# Fitting a minibinder to Oceanisphaera acyloxyacyl hydrolase

The target, acyloxyacyl hydrolase from Oceanisphaera (possibly a single domain): MTLENNTSLLTARWQRGARSRRLSALVIAAVLLSPLAAAENSLRVGGGGGYGAHTVQIGGQWTQQWQGRLSYGVLAEAAAWHATHHDLVQLSLVPLLQYNFMPNATWQPVLLVGVGPAWISDTQLGERDLSSAFQFSSRAGIGLVKERHSLMVEARHLSNAGIKQPNQGISYWNLSYGYRF

The starting 69-residue binder: MSKLSPKQVIEIMAFIFEAQFGDEIKQEKKKKKKDDDDDDEDDLEELLFFASVKLLAASILLKAVEDDD

Folding the sequences together gives this model.
Amino acid sequence: MTLENNTSLLTARWQRGARSRRLSALVIAAVLLSPLAAAENSLRVGGGGGYGAHTVQIGGQWTQQWQGRLSYGVLAEAAAWHATHHDLVQLSLVPLLQYNFMPNATWQPVLLVGVGPAWISDTQLGERDLSSAFQFSSRAGIGLVKERHSLMVEARHLSNAGIKQPNQGISYWNLSYGYRF
Amino acid sequence: MSKLSPKQVIEIMAFIFEAQFGDEIKQEKKKKKKDDDDDDEDDLEELLFFASVKLLAASILLKAVEDDD
Repeated sequence: MTLENNTSLLTARWQRGARSRRLSALVIAAVLLSPLAAAENSLRVGGGGGYGAHTVQIGGQWTQQWQGRLSYGVLAEAAAWHATHHDLVQLSLVPLLQYNFMPNATWQPVLLVGVGPAWISDTQLGERDLSSAFQFSSRAGIGLVKERHSLMVEARHLSNAGIKQPNQGISYWNLSYGYRF
Repeated sequence: MSKLSPKQVIEIMAFIFEAQFGDEIKQEKKKKKKDDDDDDEDDLEELLFFASVKLLAASILLKAVEDDD
């Protein structure tokens, strides 16, 4: 056994532990940023498409009752996009409002609106030139909540809002499922 | 420290929706004038539809919050 072999093993363990600690720190930070009272934490998965592009997404959503039937929250989302010649990754942090029309019902109809910053790993998506790595992701949708489950249908838009030309945004329909812990 | 009301936040979101779509609507209108392409006409109509849905959702939300007061 040599000192060189022990040093290499310690370096590999340190690098692996550093990545694990970064992932754990992100989860811990997300939980600690949620208010403890009335706060709800959920996992959302979904997908959709438009203009010959398709997306799937996963995200974490934190919501808190604000006034009456109105809640506010934030969705942190990672999405994969696929178009004929282009793939890209989107990361988004989306403030949102949600209104529950029937909070005492078994099936609770809800309305959601949201808009927030997004980042994309590539600026070309199919025939669309998004131009900027920085984008705005917006949405409006309706859905049903039952216990820990939710289903949302959303009209979404991704564009740079004129920060850089050409500004060829993408509008798309999206369906997402949420599970509340 | 100033506090934002639910109505103010909804109005800010509606304004941001309008700002996001405004530049794209102008660019699509310029394309229609220069190119006279039927594909450009379909893109403008879809863009207006998605913008309208978001503004309608904001209006419904504003009304719902007012009725809760």

The binder lays two helices across the target's strands. The site combines a hydrophobic stretch (Leu97, Val113, Val115), a polar patch (Ser138, His157, Ser159) and several aromatics (Trp66, Tyr99, Trp173). All structures and effects on binding here are computed, not measured.

Each variant mutates the incumbent, the best binder so far. Mutated residues belong to the binder, and the partners they contact belong to the target.

## Variant 1

Problem: Leu4 grazes Trp66, Met13 covers the hydrophobic stretch, and Phe50 meets Ala155, Ser171, Tyr172 and Trp173. What does L4M+M13T+F50L do?

Solution: It is expected to reduce affinity sharply, and no reliable binding arrangement emerges. Shrinking Met13 and Phe50 plausibly removes important packing, though neither change is isolated.

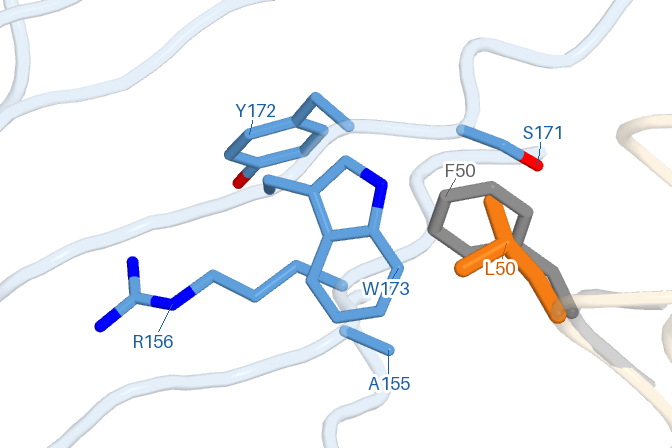
F50L near target Ala155 and Trp173, with the old side chain gray, the new orange and target residues blue. Throughout, dashed lines are the polar contacts of just the one model drawn; the text goes by what most predictions agree on, which may be fewer bonds.

## Variant 2

Problem: Ala64, on helix 2, rests against Tyr99. Does A64L help?

Solution: Predicted affinity is essentially unchanged. Leucine also reaches Phe101, apparently to little benefit.

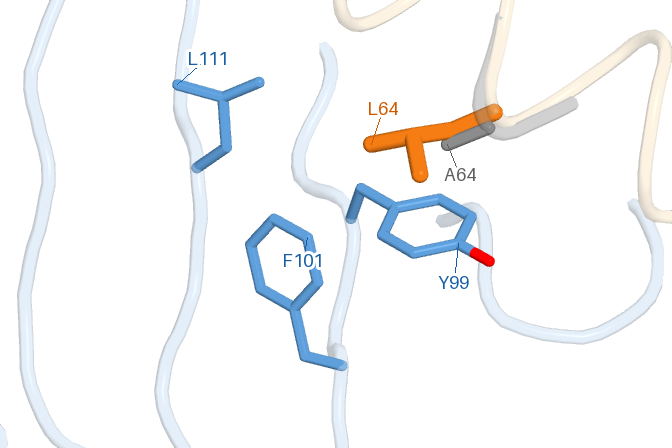
A64L beside target Tyr99, Phe101 and Leu111.

## Variant 3

Problem: Ser5 brushes Trp66 and Ile60 contacts Leu111. Lys54 lies along Ser138 to Ala140 and hydrogen-bonds to Ala155's backbone. How does S5N+K54H+I60P fare?

Solution: Reduced affinity is expected. His54 adds a hydrogen bond to Ser138, but Pro60 scarcely reaches Leu111, and binder Asp68 loses Tyr99. Proline, lacking a backbone NH, may distort helix 2.

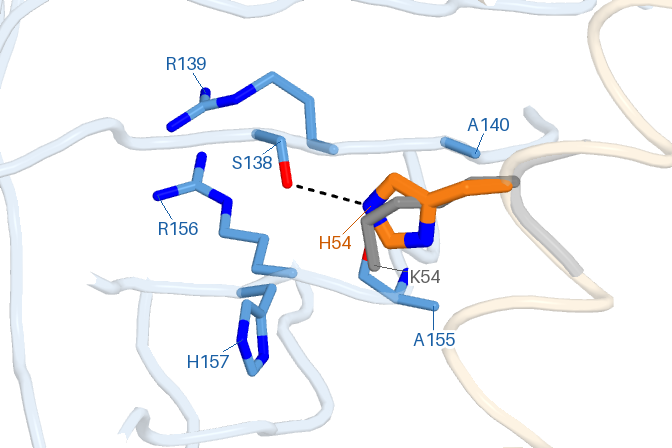
K54H among target Ser138, Arg139 and Ala155.

## Variant 4

Problem: Glu24, on helix 1, hydrogen-bonds to His157 and Gly169's backbone. What follows from E24K?

Solution: A large drop in affinity is predicted, and the binder cannot be placed confidently. Lysine cannot accept hydrogen bonds as a carboxylate does, which probably breaks these links.

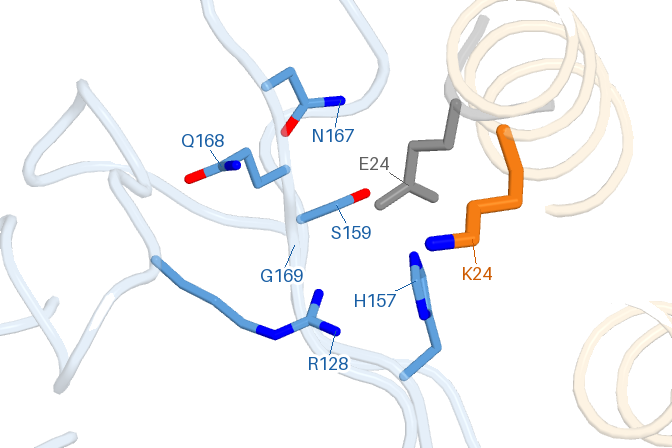
E24K near target His157, Asn167 and Gly169.

## Variant 5

Problem: Ile10 skims Leu97, Lys31 has no steady partner, and Glu46 touches Tyr51. What about I10P+K31H+E46D?

Solution: The combination is expected to reduce affinity greatly. Pro10 contacts Leu97 and Asp46 hydrogen-bonds to Tyr51, but binder Glu24 loses its Gly169 bond. A proline within helix 1 is the likeliest cause.

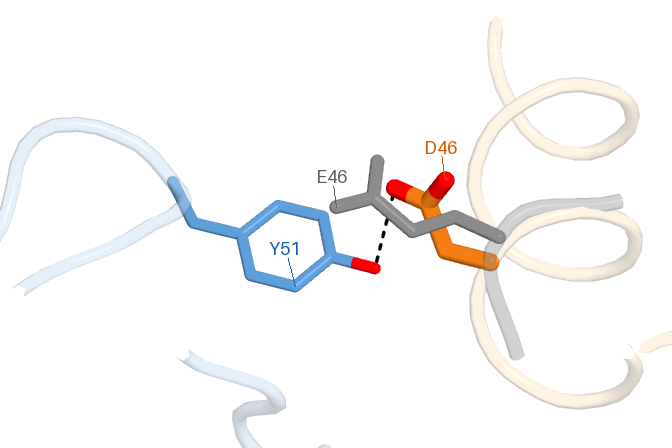
E46D beside target Tyr51.

## Variant 6

Problem: Gln20, on helix 1, hydrogen-bonds to Ser138, Ser159 and Phe136's backbone. How does Q20K compare?

Solution: Predicted affinity falls steeply, leaving no dependable pose. This snug polar site may be unable to compensate for burying lysine's charge.

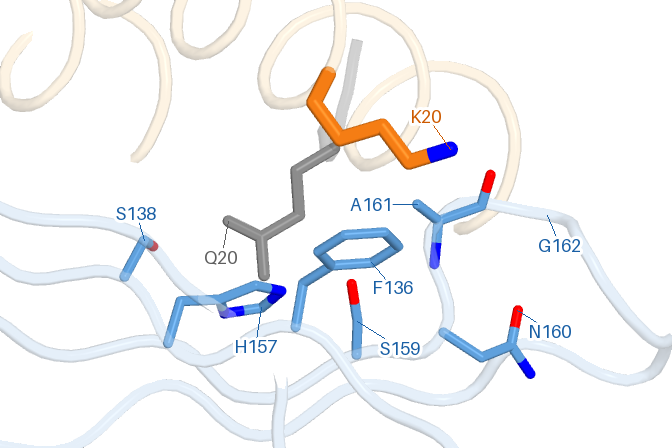
Q20K overlaid on the incumbent's pose, near target Phe136, Ser138 and Ser159.

## Variant 7

Problem: Gln27 grazes Gln165, Asp43 brushes Tyr51 and Arg128, and Asp68 hydrogen-bonds to Tyr99. What does Q27Y+D43I+D68I do?

Solution: It is expected to reduce affinity severely, and the binder's placement becomes uncertain. Isoleucine cannot hydrogen-bond to Tyr99's hydroxyl, but any of the three mutations could contribute.

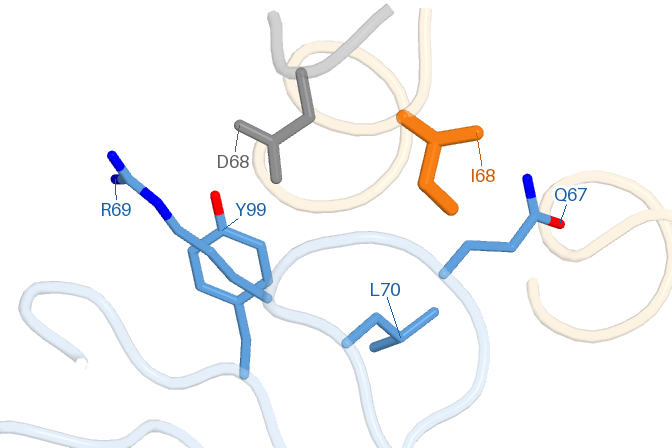
D68I overlaid on the incumbent's pose, near target Arg69 and Tyr99.

## Variant 8

Problem: Lys54, on helix 2, contacts Ser138, Arg139, Ala140 and Arg156 and bonds to Ala155's backbone. What does K54H do alone?

Solution: It is expected to enhance affinity, and this variant becomes the incumbent. Histidine keeps those contacts and adds hydrogen bonds to Ser138 and Arg139's backbone. A compact ring that both donates and accepts seems to suit these strands. Variant 3's loss therefore probably comes from its other mutations.

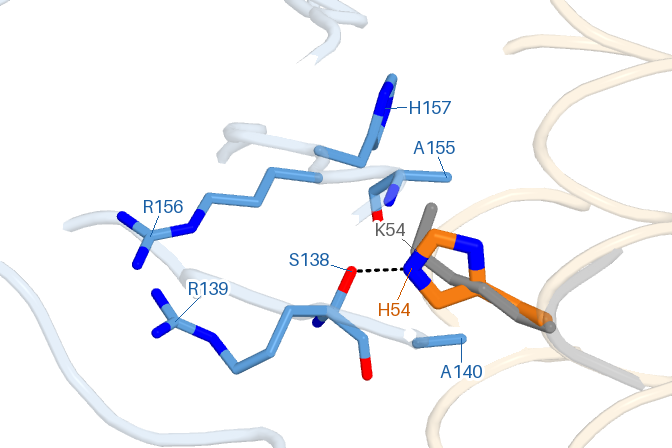
K54H against target Ser138, Arg139 and Ala155.

## Variant 9

Problem: Ser5 skims Trp66, Lys26 lacks a steady partner, and Val53 touches Ala155. Does S5T+K26E+V53I help?

Solution: Expected affinity holds level. Ile53 additionally reaches Trp173, perhaps too small a gain to matter.

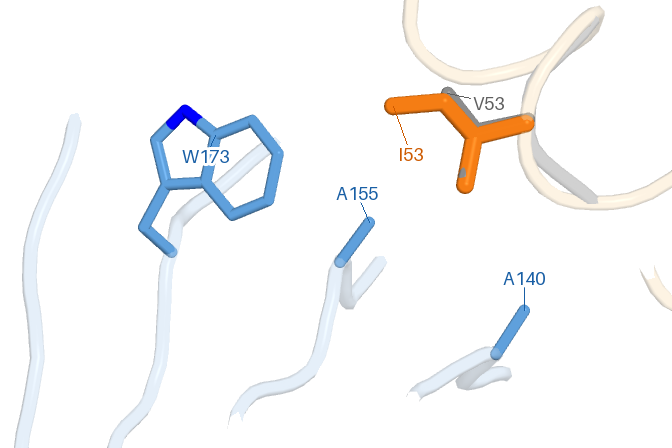
V53I near target Ala155 and Trp173.

## Variant 10

Problem: Gln20 bonds into the polar patch, Asp40 makes no lasting contact, and Asp43 now forms a salt bridge with Arg128. How does Q20H+D40A+D43E fare?

Solution: Enhanced affinity is expected, and all three mutations join K54H in the incumbent. His20 retains glutamine's hydrogen bonds, adds bonding to Ser159's backbone, and lies against Phe136 to Ser138. Glu43 keeps the salt bridge, while Ala40 stays uninvolved. The ring's fuller fit may explain the gain, but no variant isolates it.

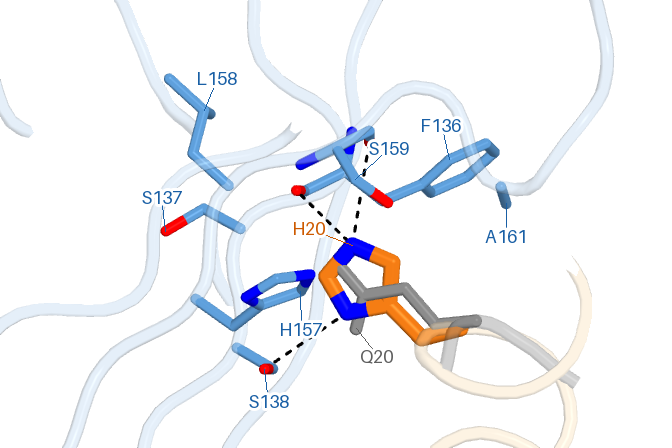
Q20H among target Phe136, Ser138 and Ser159.

## Variant 11

Problem: Glu11 has no steady partner, Phe17 covers Val113 to Val115 and Ser138, and Ala64 meets Tyr99. What about E11R+F17M+A64L?

Solution: No clear change in affinity is predicted. Met17 keeps only Val115 while Leu64 adds Phe101, suggesting some latitude at both positions.

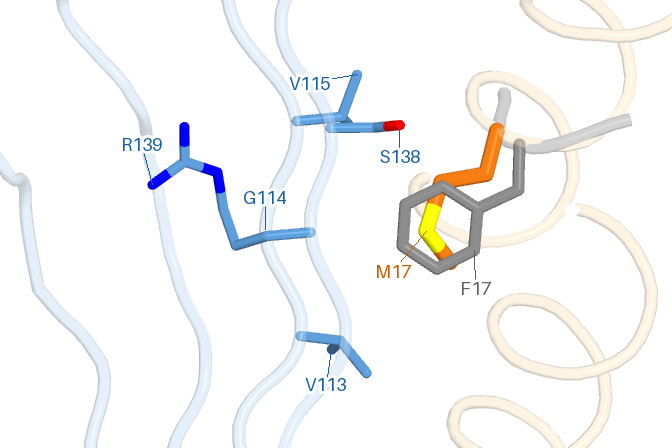
F17M near target Val113, Val115 and Ser138.

## Variant 12

Problem: Ala64 still touches Tyr99. What does A64L alone do in this incumbent?

Solution: Predicted affinity again stays level. The Phe101 contact returns, so extra hydrophobic surface here seems to offer little.

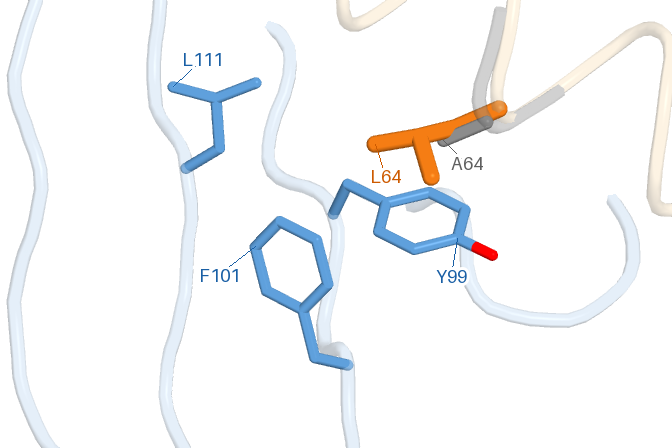
A64L near target Tyr99 and Phe101.

## Variant 13

Problem: Phe17 covers Val113 to Val115, Phe21 leans on His157, and Ile60 meets Leu111. What follows from F17M+F21I+I60F?

Solution: The set is expected to reduce affinity. Phe60 gains Tyr99 and Phe101, and Ile21 keeps His157. However, binder residues 13 and 17 lose Val113 and Gly114, and binder His20 loses its Phe136 bond. Redistributing bulk may unseat helix 1.

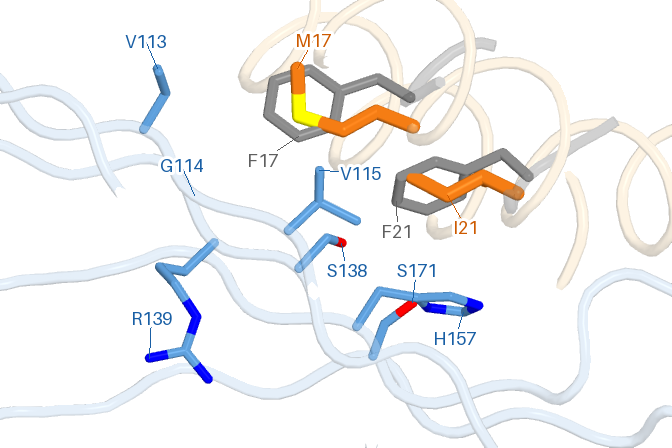
F17M+F21I near target Val113, Val115 and His157.

## Variant 14

Problem: Ala19 grazes Ala161, Phe21 contacts His157, and Phe49 rests on Trp173. How does A19R+F21L+F49L compare?

Solution: Affinity is expected to remain similar. Arg19 finds no partner, Leu21 keeps His157, and Leu49 only brushes Trp173. Binder His54 loses its bonds to the target backbone, so the contacts do not explain this tolerance.

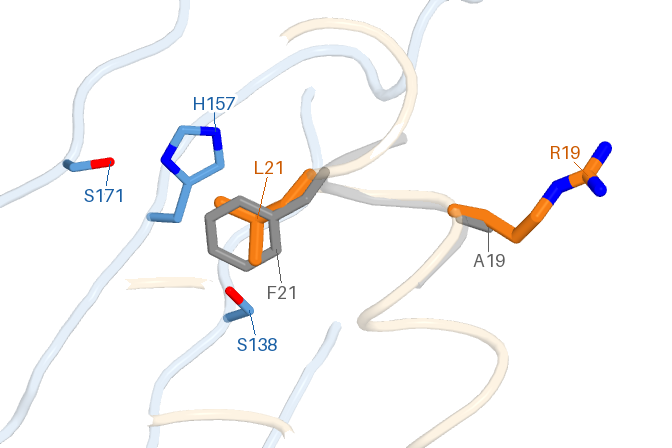
A19R+F21L with target Ser138, His157 and Ser171.

## Variant 15

Problem: Glu46 now touches Ser171, Ala57 lightly contacts Leu111, Val113 and Ala140, and Ala64 meets Tyr99. Does E46W+A57L+A64Y help?

Solution: Much lower affinity is predicted, with no trustworthy pose. Three larger side chains on helix 2 may crowd the interface, though their separate effects are unknown.

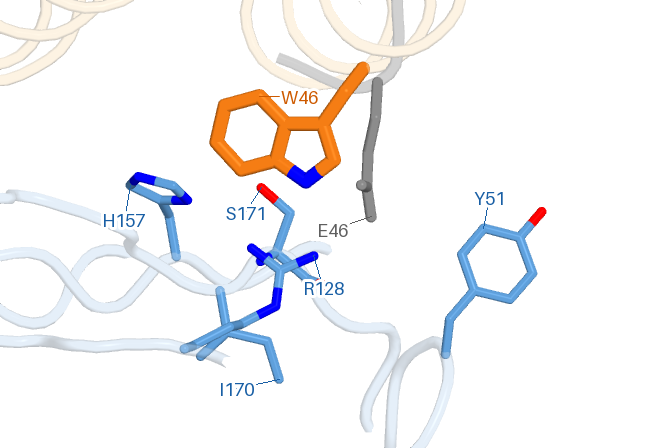
E46W overlaid on the incumbent's pose, near target Tyr51, Arg128 and Ser171.

## Variant 16

Problem: Phe17 spans Val113, Gly114, Val115 and Ser138. What does F17M do alone?

Solution: It is expected to leave affinity about the same. Methionine touches both valines, so a flexible hydrophobic chain apparently substitutes for the ring.

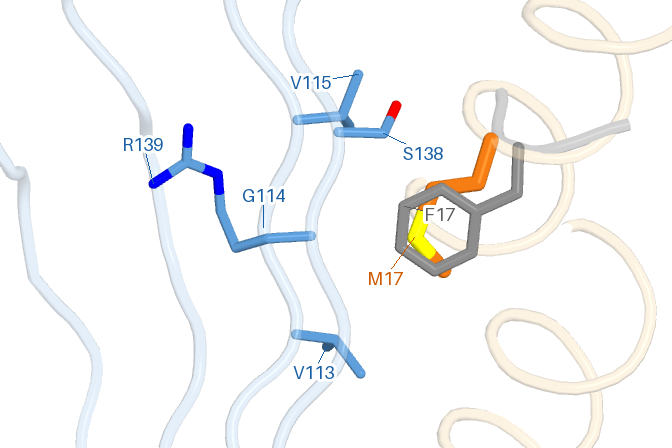
F17M beside target Val113, Gly114 and Val115.

## Variant 17

Problem: Phe21 contacts His157, His54 bonds to Ser138, Arg139 and Ala155, and Ala64 touches Tyr99. What about F21H+H54W+A64L?

Solution: A large reduction in affinity is expected. His21 bonds to Ser138, while Trp54 bonds to the backbones of Gly114 and Arg139 but loses Ser138 and Ala155. Binder Phe17 leaves Val113 to Val115, possibly displaced by the bulky indole. F21H may also contribute, whereas A64L alone appears neutral.

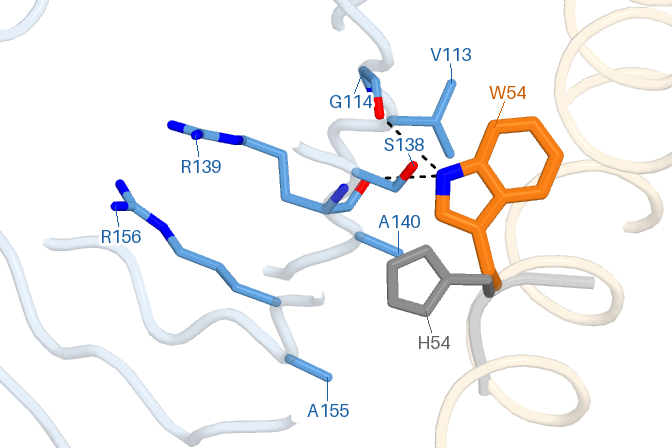
H54W among target Val113, Gly114 and Arg139.

## What this target wants

The best design is variant 10, which carries Q20H+D40A+D43E+K54H and is expected to enhance affinity greatly over the start: MSKLSPKQVIEIMAFIFEAHFGDEIKQEKKKKKKDDDDDAEDELEELLFFASVHLLAASILLKAVEDDD

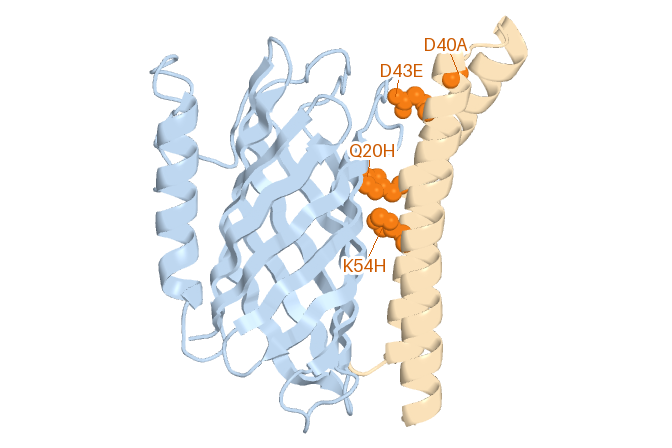
The final complex, with the target pale blue, the binder pale orange and the mutated side chains as orange spheres.

The predictions favor side chains that fit the polar patch closely and hydrogen-bond to it: histidine at binder position 54, probably histidine at 20, and glutamate at 24. The modelled interface also pairs binder Glu43 with target Arg128, and binder Asp68 with target Tyr99.

Around these, the predictions favor keeping hydrophobic cover from binder Met13, Phe50 and Ile60, although that evidence comes from combined mutations. Position 17 accepts phenylalanine or methionine, and 64 accepts alanine or leucine. They disfavor lysine at 20 or 24 and, less certainly, proline within either helix, tryptophan at 54, and several enlargements at once along helix 2.